Scientist: The target is precorrin-2 dehydrogenase from Paenibacillus: MEKNASNGYYPVALKMAGKRCLVAGGGKVAERKLMGLLEAGADRVVLISPAVTEAIQKLSDIGAIEWLPRACSVKSDLSGAWLVIAATNDRELNAAIAEEAERLGILSNIADDYERGSFITPSVIRKGRLLISVTATGASPVFAKAVSRELESRYGQRYADALERLNELRRLAQEKIEDRMLKEKVLRLAADECLTMKHSMGHAEDWLHRLIDRTKGGLQDEQQQQ

The starting nanobody, numbered sequentially along its chain, is: QLQLQESGPGLVKPSETLSLTCTVSGGSINFPVFYYGWIRQPPGKGLEWIGHILHNAISDYNPSLENRVTISVDTSKNQFSLKLSSVTAADTAVYYCARGLRKSGPLTKGDVRGQGTLVTVSS

The two are predicted to dock like this:
């Protein structure tokens, strides 16, 4: 069967809390996919497999997931799932899960077949509120991984810290600045400071006041020059 | 055997910053199913959520405190901290660091809590 190499992908960030997620499989591949879901905040995960890794067992023991110690039943287990990941060592079972998910309109990822299912999982870099995803859409996993490593090296922990500071500042600016244009300029200046590693040390309210002063001072200097 | 231990000064002057550290032992703070944070109990009152931080350093704060509170994490030391600025007598409380399972709801009903440390705001 000829595949459409120009297949379109709509990149999204999905809110995972409250969504019922099903994982079929219990090996290392299933473990990796499961950890990706948990990292994204999934909190309604059912994993179905006769046997699981030690890590998956521990997640079940602490109540982070529900483990059903049996093979996945395609006809009965998918009902009610928002998404399903098929990561068993049985390629025919994985294919059957893909077909049933398609019939039911359930989002599906098939771990051993990039072209099956309805979504793919890109390489993901998480630095606090900064989320970067990389996919070469199947063209070269090696190339995509190299790009991901470069981005992870470039965007370190300081960006997570900076975004926490910017989030605090944005909330204060929304509360204390009524002028929409002043607020936008202040927030742009704050972001520029964080990107150049020149940001205020200390209390966010003091930082906001300094940014307001810089913005107004720049406007007055320009007016006085003419 | 996860344990949480609060440390920091028990007396803070008004208008200054309350600063506490929580040291986590028996487990890694960098694990996505858990979240860690701070709660407090003022004298004669119930538990109040201050804020929490996820494994990737994303923080959320109680709206009544968010302009004065910062929670940060040091994964290399397996520690996280609380800074509460511009304190008043109303901030006198027993402060607890705590862990919750993200699936199980609020930090005030989390599964692991430190012993607590009394912080008094007084001249």
């Amino acid at each position: 069967m000829e595949k459409n190499a120009s297949n379109g992908y709509y990149p999204v960030a999905l809110k995972m809390a409250g969504k019922r997620c099903l994982v079929a499989g219990g090996g290392k591949v299933a473990e990796r996919k499961l950890m990706g879901l948990l990292e994204a905040g999934a909190d309604r995960v059912v994993l179905i497999s006769p046997a699981v890794t030690e890590a998956i067992q521990k997640l079940s023991d602490i109540g982070a997931i529900e483990w059903l110690p049996r093979a996945c039943s395609v006809k009965s287990d998918l009902s009610g799932a928002w998404l399903v990941i098929a990561a068993t060592n049985d390629r025919e079972l994985n294919a059957a899960i893909a077909e049933e998910a398609e019939r039911l309109g359930i989002l599906s990822n098939i771990a051993d077949d990039y072209e099956r299912g309805s979504f793919i999982t890109p390489s993901v870099i998480r630095k606090g509120r900064l989320l970067i995803s990389v996919t070469a859409t199947g063209a070269s996993p090696v190339f995509a991984k190299a790009v991901s490593r470069e981005l992870e090296s470039r965007y370190g922990q300081r960006y997570a810290d900076a975004l926490e500071r910017l989030n605090e500042l944005r909330r204060l600016a929304q509360e204390k600045i009524e002028d929409r244009m002043l607020k936008e300029k202040v927030l742009r200046l704050a972001a520029d400071e964080c990107l150049t590693m020149k940001h205020s040390m200390g209390h966010a309210e003091d930082w906001l006041h300094r940014l307001i002063d810089r913005t107004k001072g720049g406007l007055q200097d320009e007016q006085q020059q003419q | 055997q996860l344990q949480l231990q609060e440390s920091g000064p028990g007396l803070v002057k008004p208008s200054e910053t309350l600063s506490l550290t929580c040291t986590v032992s028996g487990g890694s703070i960098n694990f996505p199913v858990f979240y860690y944070g701070w709660i407090r109990q003022p004298p004669g009152k119930g538990l109040e959520w201050i804020g929490h931080i996820l494994h990737n350093a994303i923080s959320d704060y109680n709206p009544s405190l968010e302009n004065r509170v910062t929670i940060s994490v040091d994964t290399s030391k397996n520690q996280f901290s609380l800074k509460l600025s511009s304190v008043t007598a109303a901030d006198t409380a027993v402060y607890y660091c705590a862990r919750g399972l993200r699936k199980s709801g609020p930090l005030t009903k989390g599964d692991v809590r430190g012993q607590g440390t009394l912080v008094t705001v007084s001249s």

Colleague: All structures and binding outcomes here are computed, not measured.

Scientist: Assume Phe31Met/Phe34Trp is introduced into the binder. Is binding predicted to drop?

Colleague: No, it's predicted to rise, so this candidate becomes the parent sequence. In CDR1, Met31 only grazes target Leu59, where phenylalanine rested, while Trp34 keeps an aromatic ring against target Ile62. Binder Pro32 gains contact with target Leu38, and binder Leu101 with target Gly63 and Ala64. The loops may fit this nonpolar patch better, though neither mutation can be credited alone.

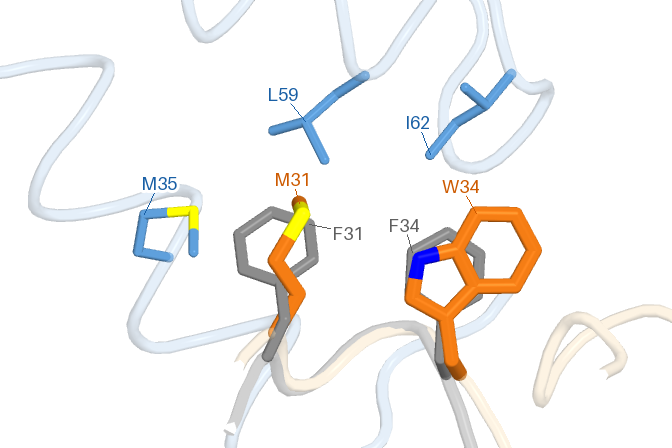
Phe31Met/Phe34Trp, with old side chains in gray, new ones in orange, and target Met35, Leu59 and Ile62 in blue. Throughout, dashed lines are the polar contacts of just the one model drawn; a bond that most other predictions lack is treated as absent in the text.

Scientist: Before I order Ala57Asp, does it hurt binding?

Colleague: Yes, predicted binding suffers badly. Ala57 in CDR2 just brushes target Glu164, and the variant has no reliable docked structure. Aspartate probably puts one negative charge too near another.

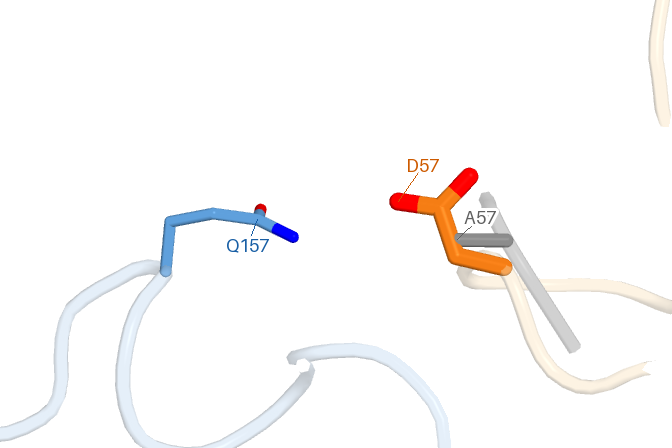
Ala57Asp overlaid on the parent's pose, near target Gln157.

Scientist: What is the expected outcome of Pro32Arg?

Colleague: Binding is expected to fall sharply. Pro32 nestles against Met35, Leu38 and Glu39 on a target helix, whereas the variant cannot be placed confidently. A long, charged side chain may not fit there, and CDR1 may need proline's rigidity.

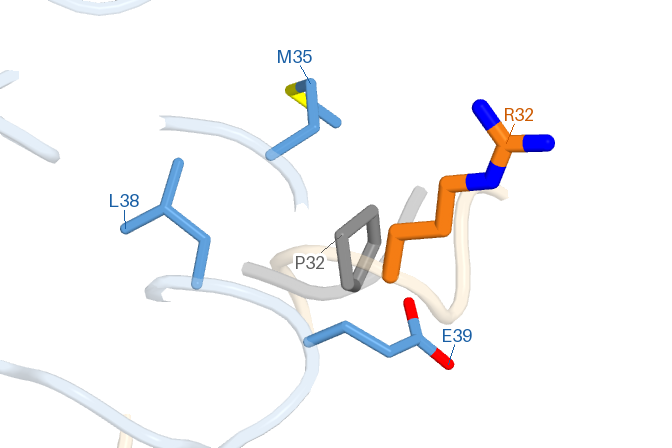
Pro32Arg overlaid on the parent's pose, beside target Met35, Leu38 and Glu39.

Scientist: How does Lys103His bind compared with the parent sequence?

Colleague: More weakly, by prediction. Lys103 in CDR3 lies against target Asp43 and Ala64 and hydrogen-bonds to the Gly63 backbone. Histidine keeps only the Asp43 contact, probably because it lacks lysine's reach.

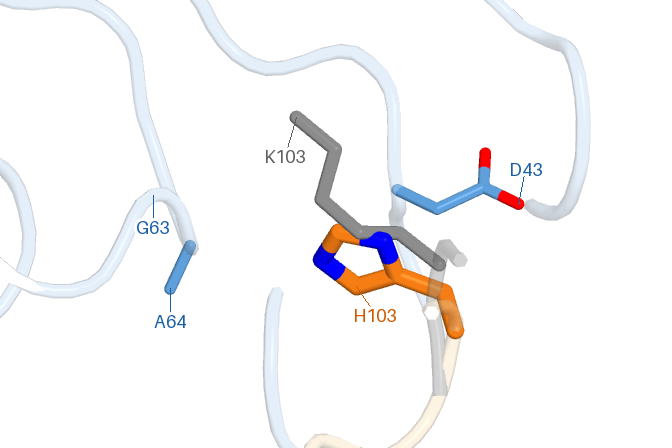
Lys103His with target Asp43, Gly63 and Ala64.

Scientist: Is Trp34Tyr/Ser59Arg predicted to be the better binder?

Colleague: No, it's predicted comparable, and the parent sequence stays. Tyr34 covers target Ile62 as tryptophan does. In CDR2, Arg59 keeps the backbone hydrogen bond to target Arg129, and replaces serine's side-chain bond to target Glu164 with a backbone bond and packing. Binder Asn67 loses contact with target Leu172 and Glu175, so gains and losses may cancel.

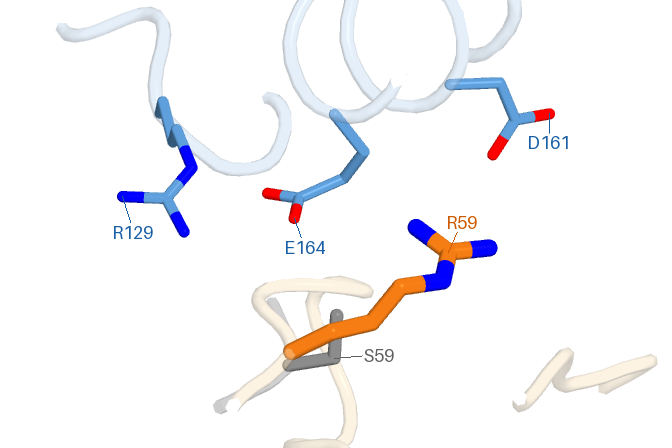
Ser59Arg with target Arg129, Asp161 and Glu164.

Scientist: Suppose we introduce Ile58Leu/Lys103Arg. Is binding predicted to drop?

Colleague: No, it's predicted to stay level, and the pair isn't kept. Ile58 in CDR2 touches target Gly128 and Arg129, while leucine here touches only Arg129. Arg103 preserves the bond to target Gly63 and the Ala64 contact, but trades Asp43 for Ile65. Binder Asn67 also loses its bond to target Glu175.

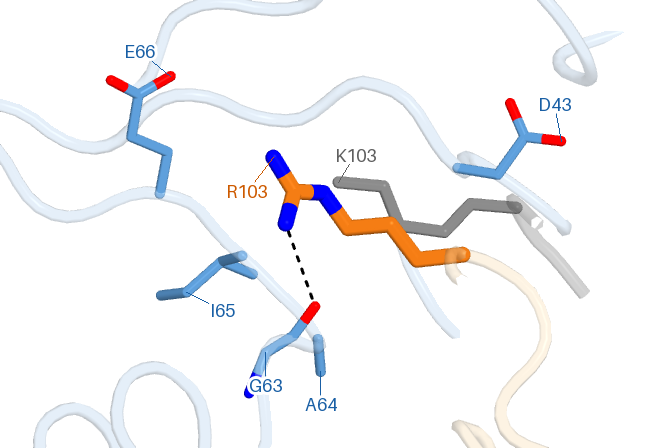
Lys103Arg with target Asp43, Gly63, Ala64, Ile65 and Glu66.

Scientist: Before I order Ile58Leu alone, does it hurt binding?

Colleague: No, it's predicted to help, and it joins the parent sequence. Leu58 lies against target Gly128 and Arg129, like isoleucine. Binder Met31 now reaches target Met35, and binder Asn56 hydrogen-bonds to target Glu39. Leucine's different branching may let the binder settle better, a benefit Lys103Arg apparently offsets in the previous candidate.

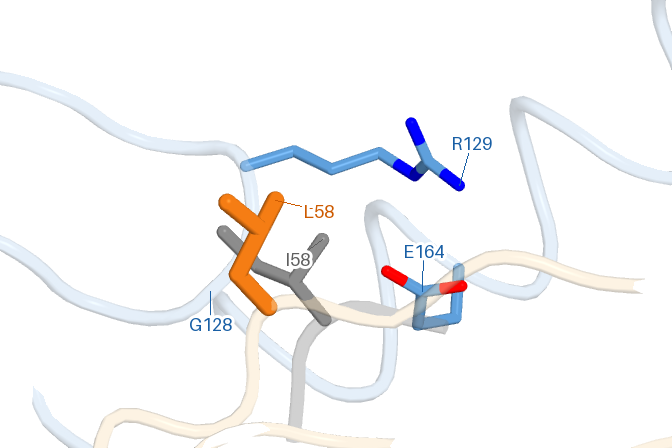
Ile58Leu with target Gly128, Arg129 and Glu164.

Scientist: What should I expect from Ser59Arg/Tyr61Phe?

Colleague: Much weaker predicted binding. Arg59 replaces serine's hydrogen bonds with a salt bridge to target Glu164, but approaches the target's positive Arg129. Phe61 loses tyrosine's faint contact with Glu164. Binder His55 and Asn56 lose their bonds to target Glu39, and binder Met31 leaves target Met35. Repulsion may contribute, but Arg59 is tolerated in an earlier candidate, so the missing hydroxyl or the combination could matter.

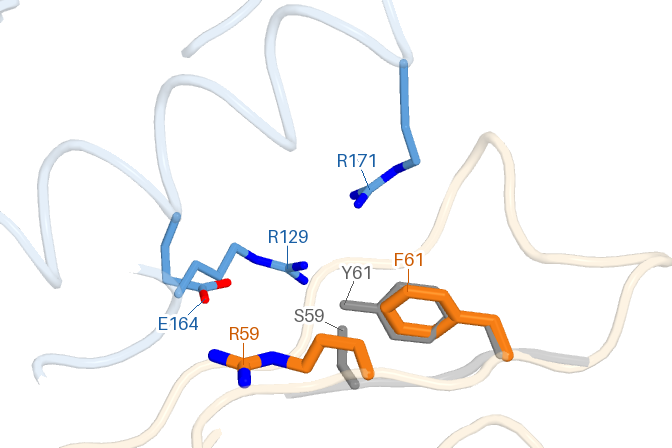
Ser59Arg/Tyr61Phe, with the parent overlaid on the new pose, near target Arg129, Glu164 and Arg171.

Scientist: Describe how Asn56Glu/Leu58Gln binds compared with the parent sequence.

Colleague: It's predicted to bind far more weakly, with no dependable pose. In the parent, Asn56 bonds to target Glu39 and pairs backbone to backbone with target Gly128, on the loop Leu58 covers. Either the added negative charge or the loss of a nonpolar side chain could disturb that arrangement.

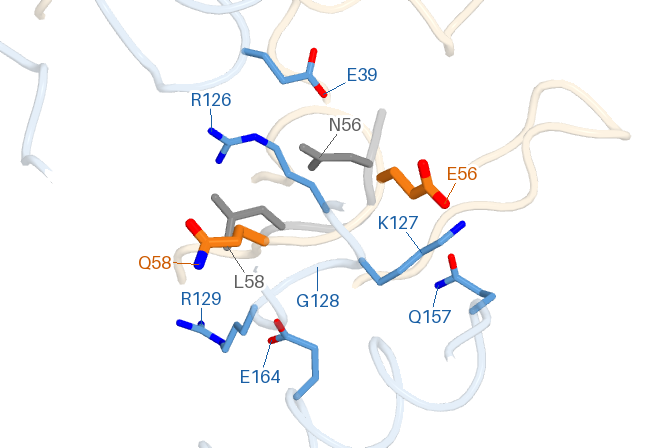
Asn56Glu/Leu58Gln overlaid on the parent's pose, near target Glu39, Arg126, Gly128 and Arg129.

Scientist: Is Asn56Glu alone predicted to be the better binder?

Colleague: No, it's predicted far worse, again without a trustworthy pose, so this mutation suffices for a large loss. Asparagine's amide can donate a hydrogen bond to target Glu39, while glutamate would probably repel it.

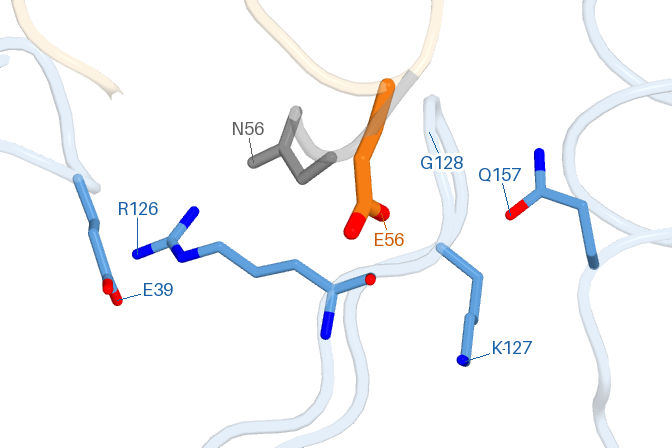
Asn56Glu with target Glu39, Arg126, Lys127, Gly128 and Gln157.

Scientist: Assume Arg102Trp is introduced. Is binding predicted to drop?

Colleague: Yes, it's predicted to drop. Arg102 in CDR3 hydrogen-bonds to the backbone of target Leu38. Tryptophan instead leans on target Leu38, Ala42 and Asp43, and binder Lys103 gains a bond to the target's Ala64 backbone. These apparently don't compensate, perhaps because arginine suits the exposed carbonyls at a helix end.

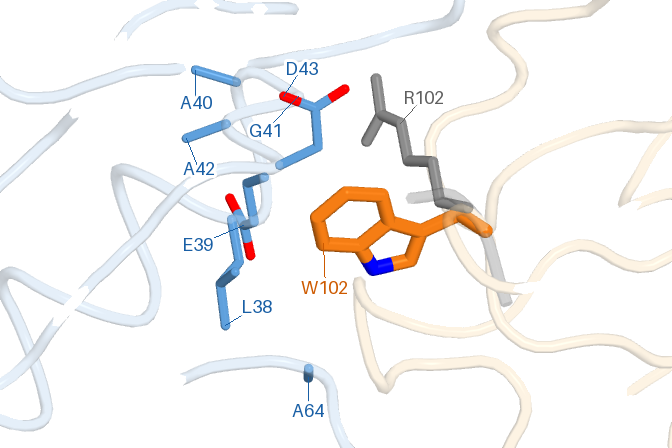
Arg102Trp with target Leu38 through Asp43, and Ala64.

Scientist: Before Pro32Gly/Tyr61Trp goes on the order sheet, does it hurt binding?

Colleague: Yes, predicted binding suffers severely, and no convincing pose emerges. Glycine removes the ring that sits against target Met35, Leu38 and Glu39, and may loosen CDR1. Tryptophan adds bulk where tyrosine skims target Glu164. Either could be responsible.

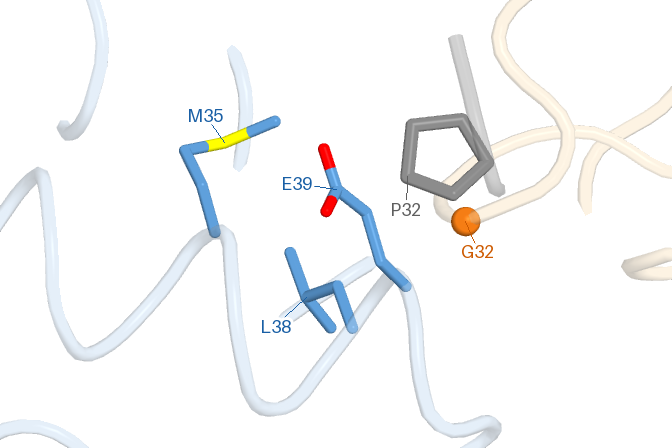
Pro32Gly with target Met35, Leu38 and Glu39.

Scientist: What is the expected outcome of Tyr35Ile?

Colleague: Binding is expected to improve, so this becomes the parent sequence. Neither side chain at this CDR1 position touches the target consistently. Binder Tyr61 now rests against target Glu164, and binder Arg102 bonds to the target's Glu39 backbone, while binder Leu101 leaves target Ala64. The effect seems indirect, and the contacts don't reveal its cause.

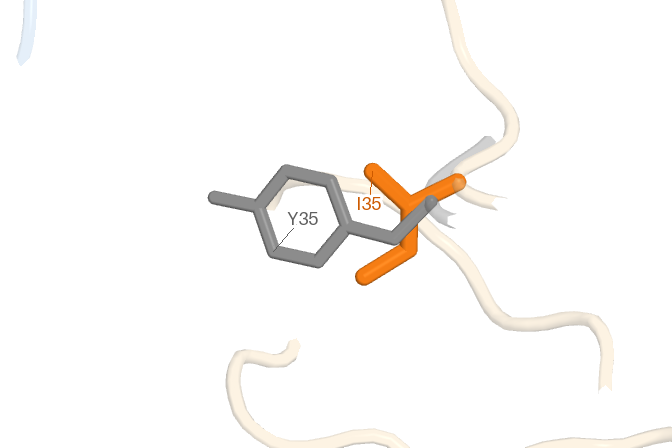
Tyr35Ile, with no target residue near enough to draw.

Scientist: How does Leu58His compare with the parent sequence?

Colleague: It's predicted to bind more weakly. Histidine still meets target Gly128 and Arg129, but binder Asn56, Tyr61 and Ser85 lose contacts with target Glu39, Glu164 and His203, respectively. Its flat, polar ring may shift how CDR2 sits.

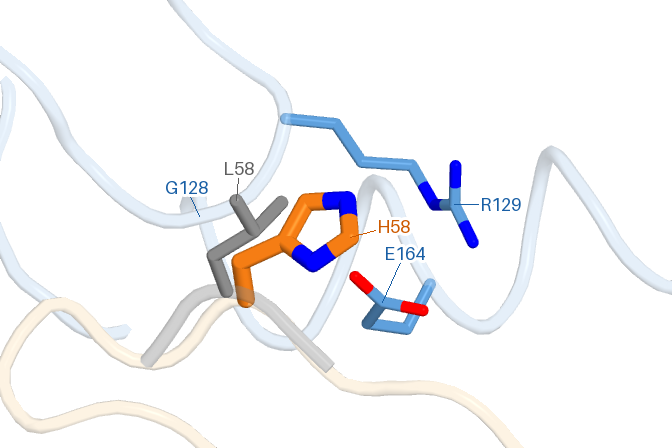
Leu58His with target Gly128, Arg129 and Glu164.

Scientist: Is Met31Phe/Asn56Thr predicted to be the better binder?

Colleague: No, it's predicted comparable, so the parent sequence stays. Phe31 keeps target Met35 and adds Leu59. Thr56 retains contact with target Arg126 and the backbone pairing with Gly128, but loses the Glu39 bond. Elsewhere, binder Asn67 gains a bond to target Arg171, while binder Val33 and Ser85 lose target Leu59 and His203, respectively. These changes may balance.

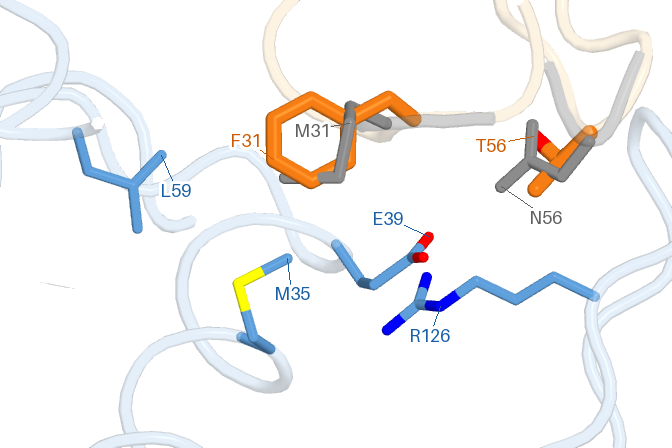
Met31Phe/Asn56Thr with target Met35, Glu39, Leu59 and Arg126.

Scientist: Suppose Asn56Ser/Lys103Asp is introduced. Is binding predicted to drop?

Colleague: Yes, it's predicted to drop steeply, leaving the pose uncertain. Serine may not reach target Glu39 as asparagine does. Aspartate is unlikely to reproduce lysine's bond to the target's Gly63 backbone and may repel target Asp43. Their effects can't be separated here.

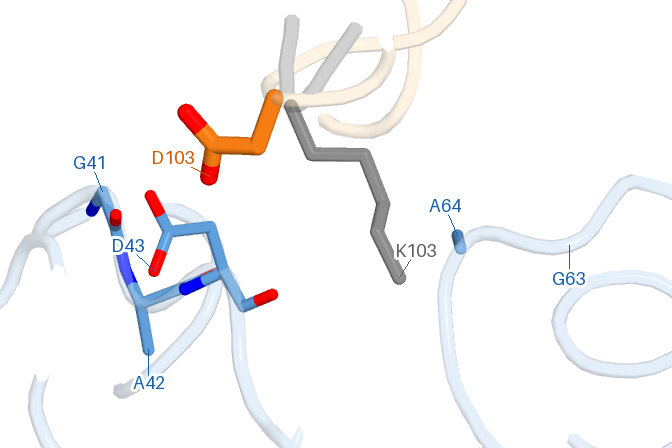
Lys103Asp overlaid on the parent's pose, near target Asp43, Gly63 and Ala64.

Scientist: Which candidate is best overall?

Colleague: The one carrying Phe31Met/Phe34Trp/Tyr35Ile/Ile58Leu, which has a confidently modelled interface and is predicted to bind far better than the start: QLQLQESGPGLVKPSETLSLTCTVSGGSINMPVWIYGWIRQPPGKGLEWIGHILHNALSDYNPSLENRVTISVDTSKNQFSLKLSSVTAADTAVYYCARGLRKSGPLTKGDVRGQGTLVTVSS

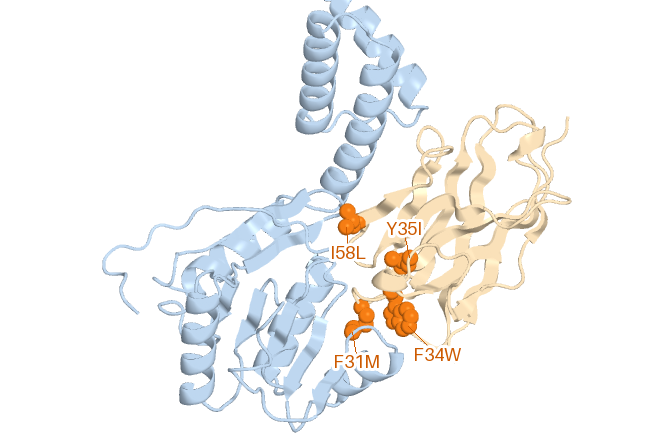
The final complex, with the target pale blue, the binder pale orange and the mutated side chains as orange spheres.

Scientist: So what does this target want from a binder?

Colleague: The predictions favor nonpolar CDR1 side chains against target Met35, Leu38, Leu59 and Ile62: methionine or perhaps phenylalanine at 31, proline at 32, valine at 33 and an aromatic ring at 34. Isoleucine at binder position 35 seems to help indirectly.

In CDR2, they favor leucine at 58 over target Gly128 and Arg129, and a compact, neutral residue at 56 pairing with that loop's backbone. Hydrogen-bond donors meet the target's acids: binder His55 and Asn56 for Glu39, and binder Ser59 and Tyr61 for Glu164. In CDR3, the long, positive Arg102 and Lys103 reach the target's backbone. The binder's framework adds a salt bridge from Glu66 to target Arg171, and bonds from Ser85 and Ser86 to target His203.

The predictions disfavor acids at binder positions 56 and 57, arginine at 32, histidine at 58 or 103, and tryptophan at 102. Glycine at 32, aspartate at 103 and replacements for Tyr61 are also suspect, though they appear only alongside other mutations.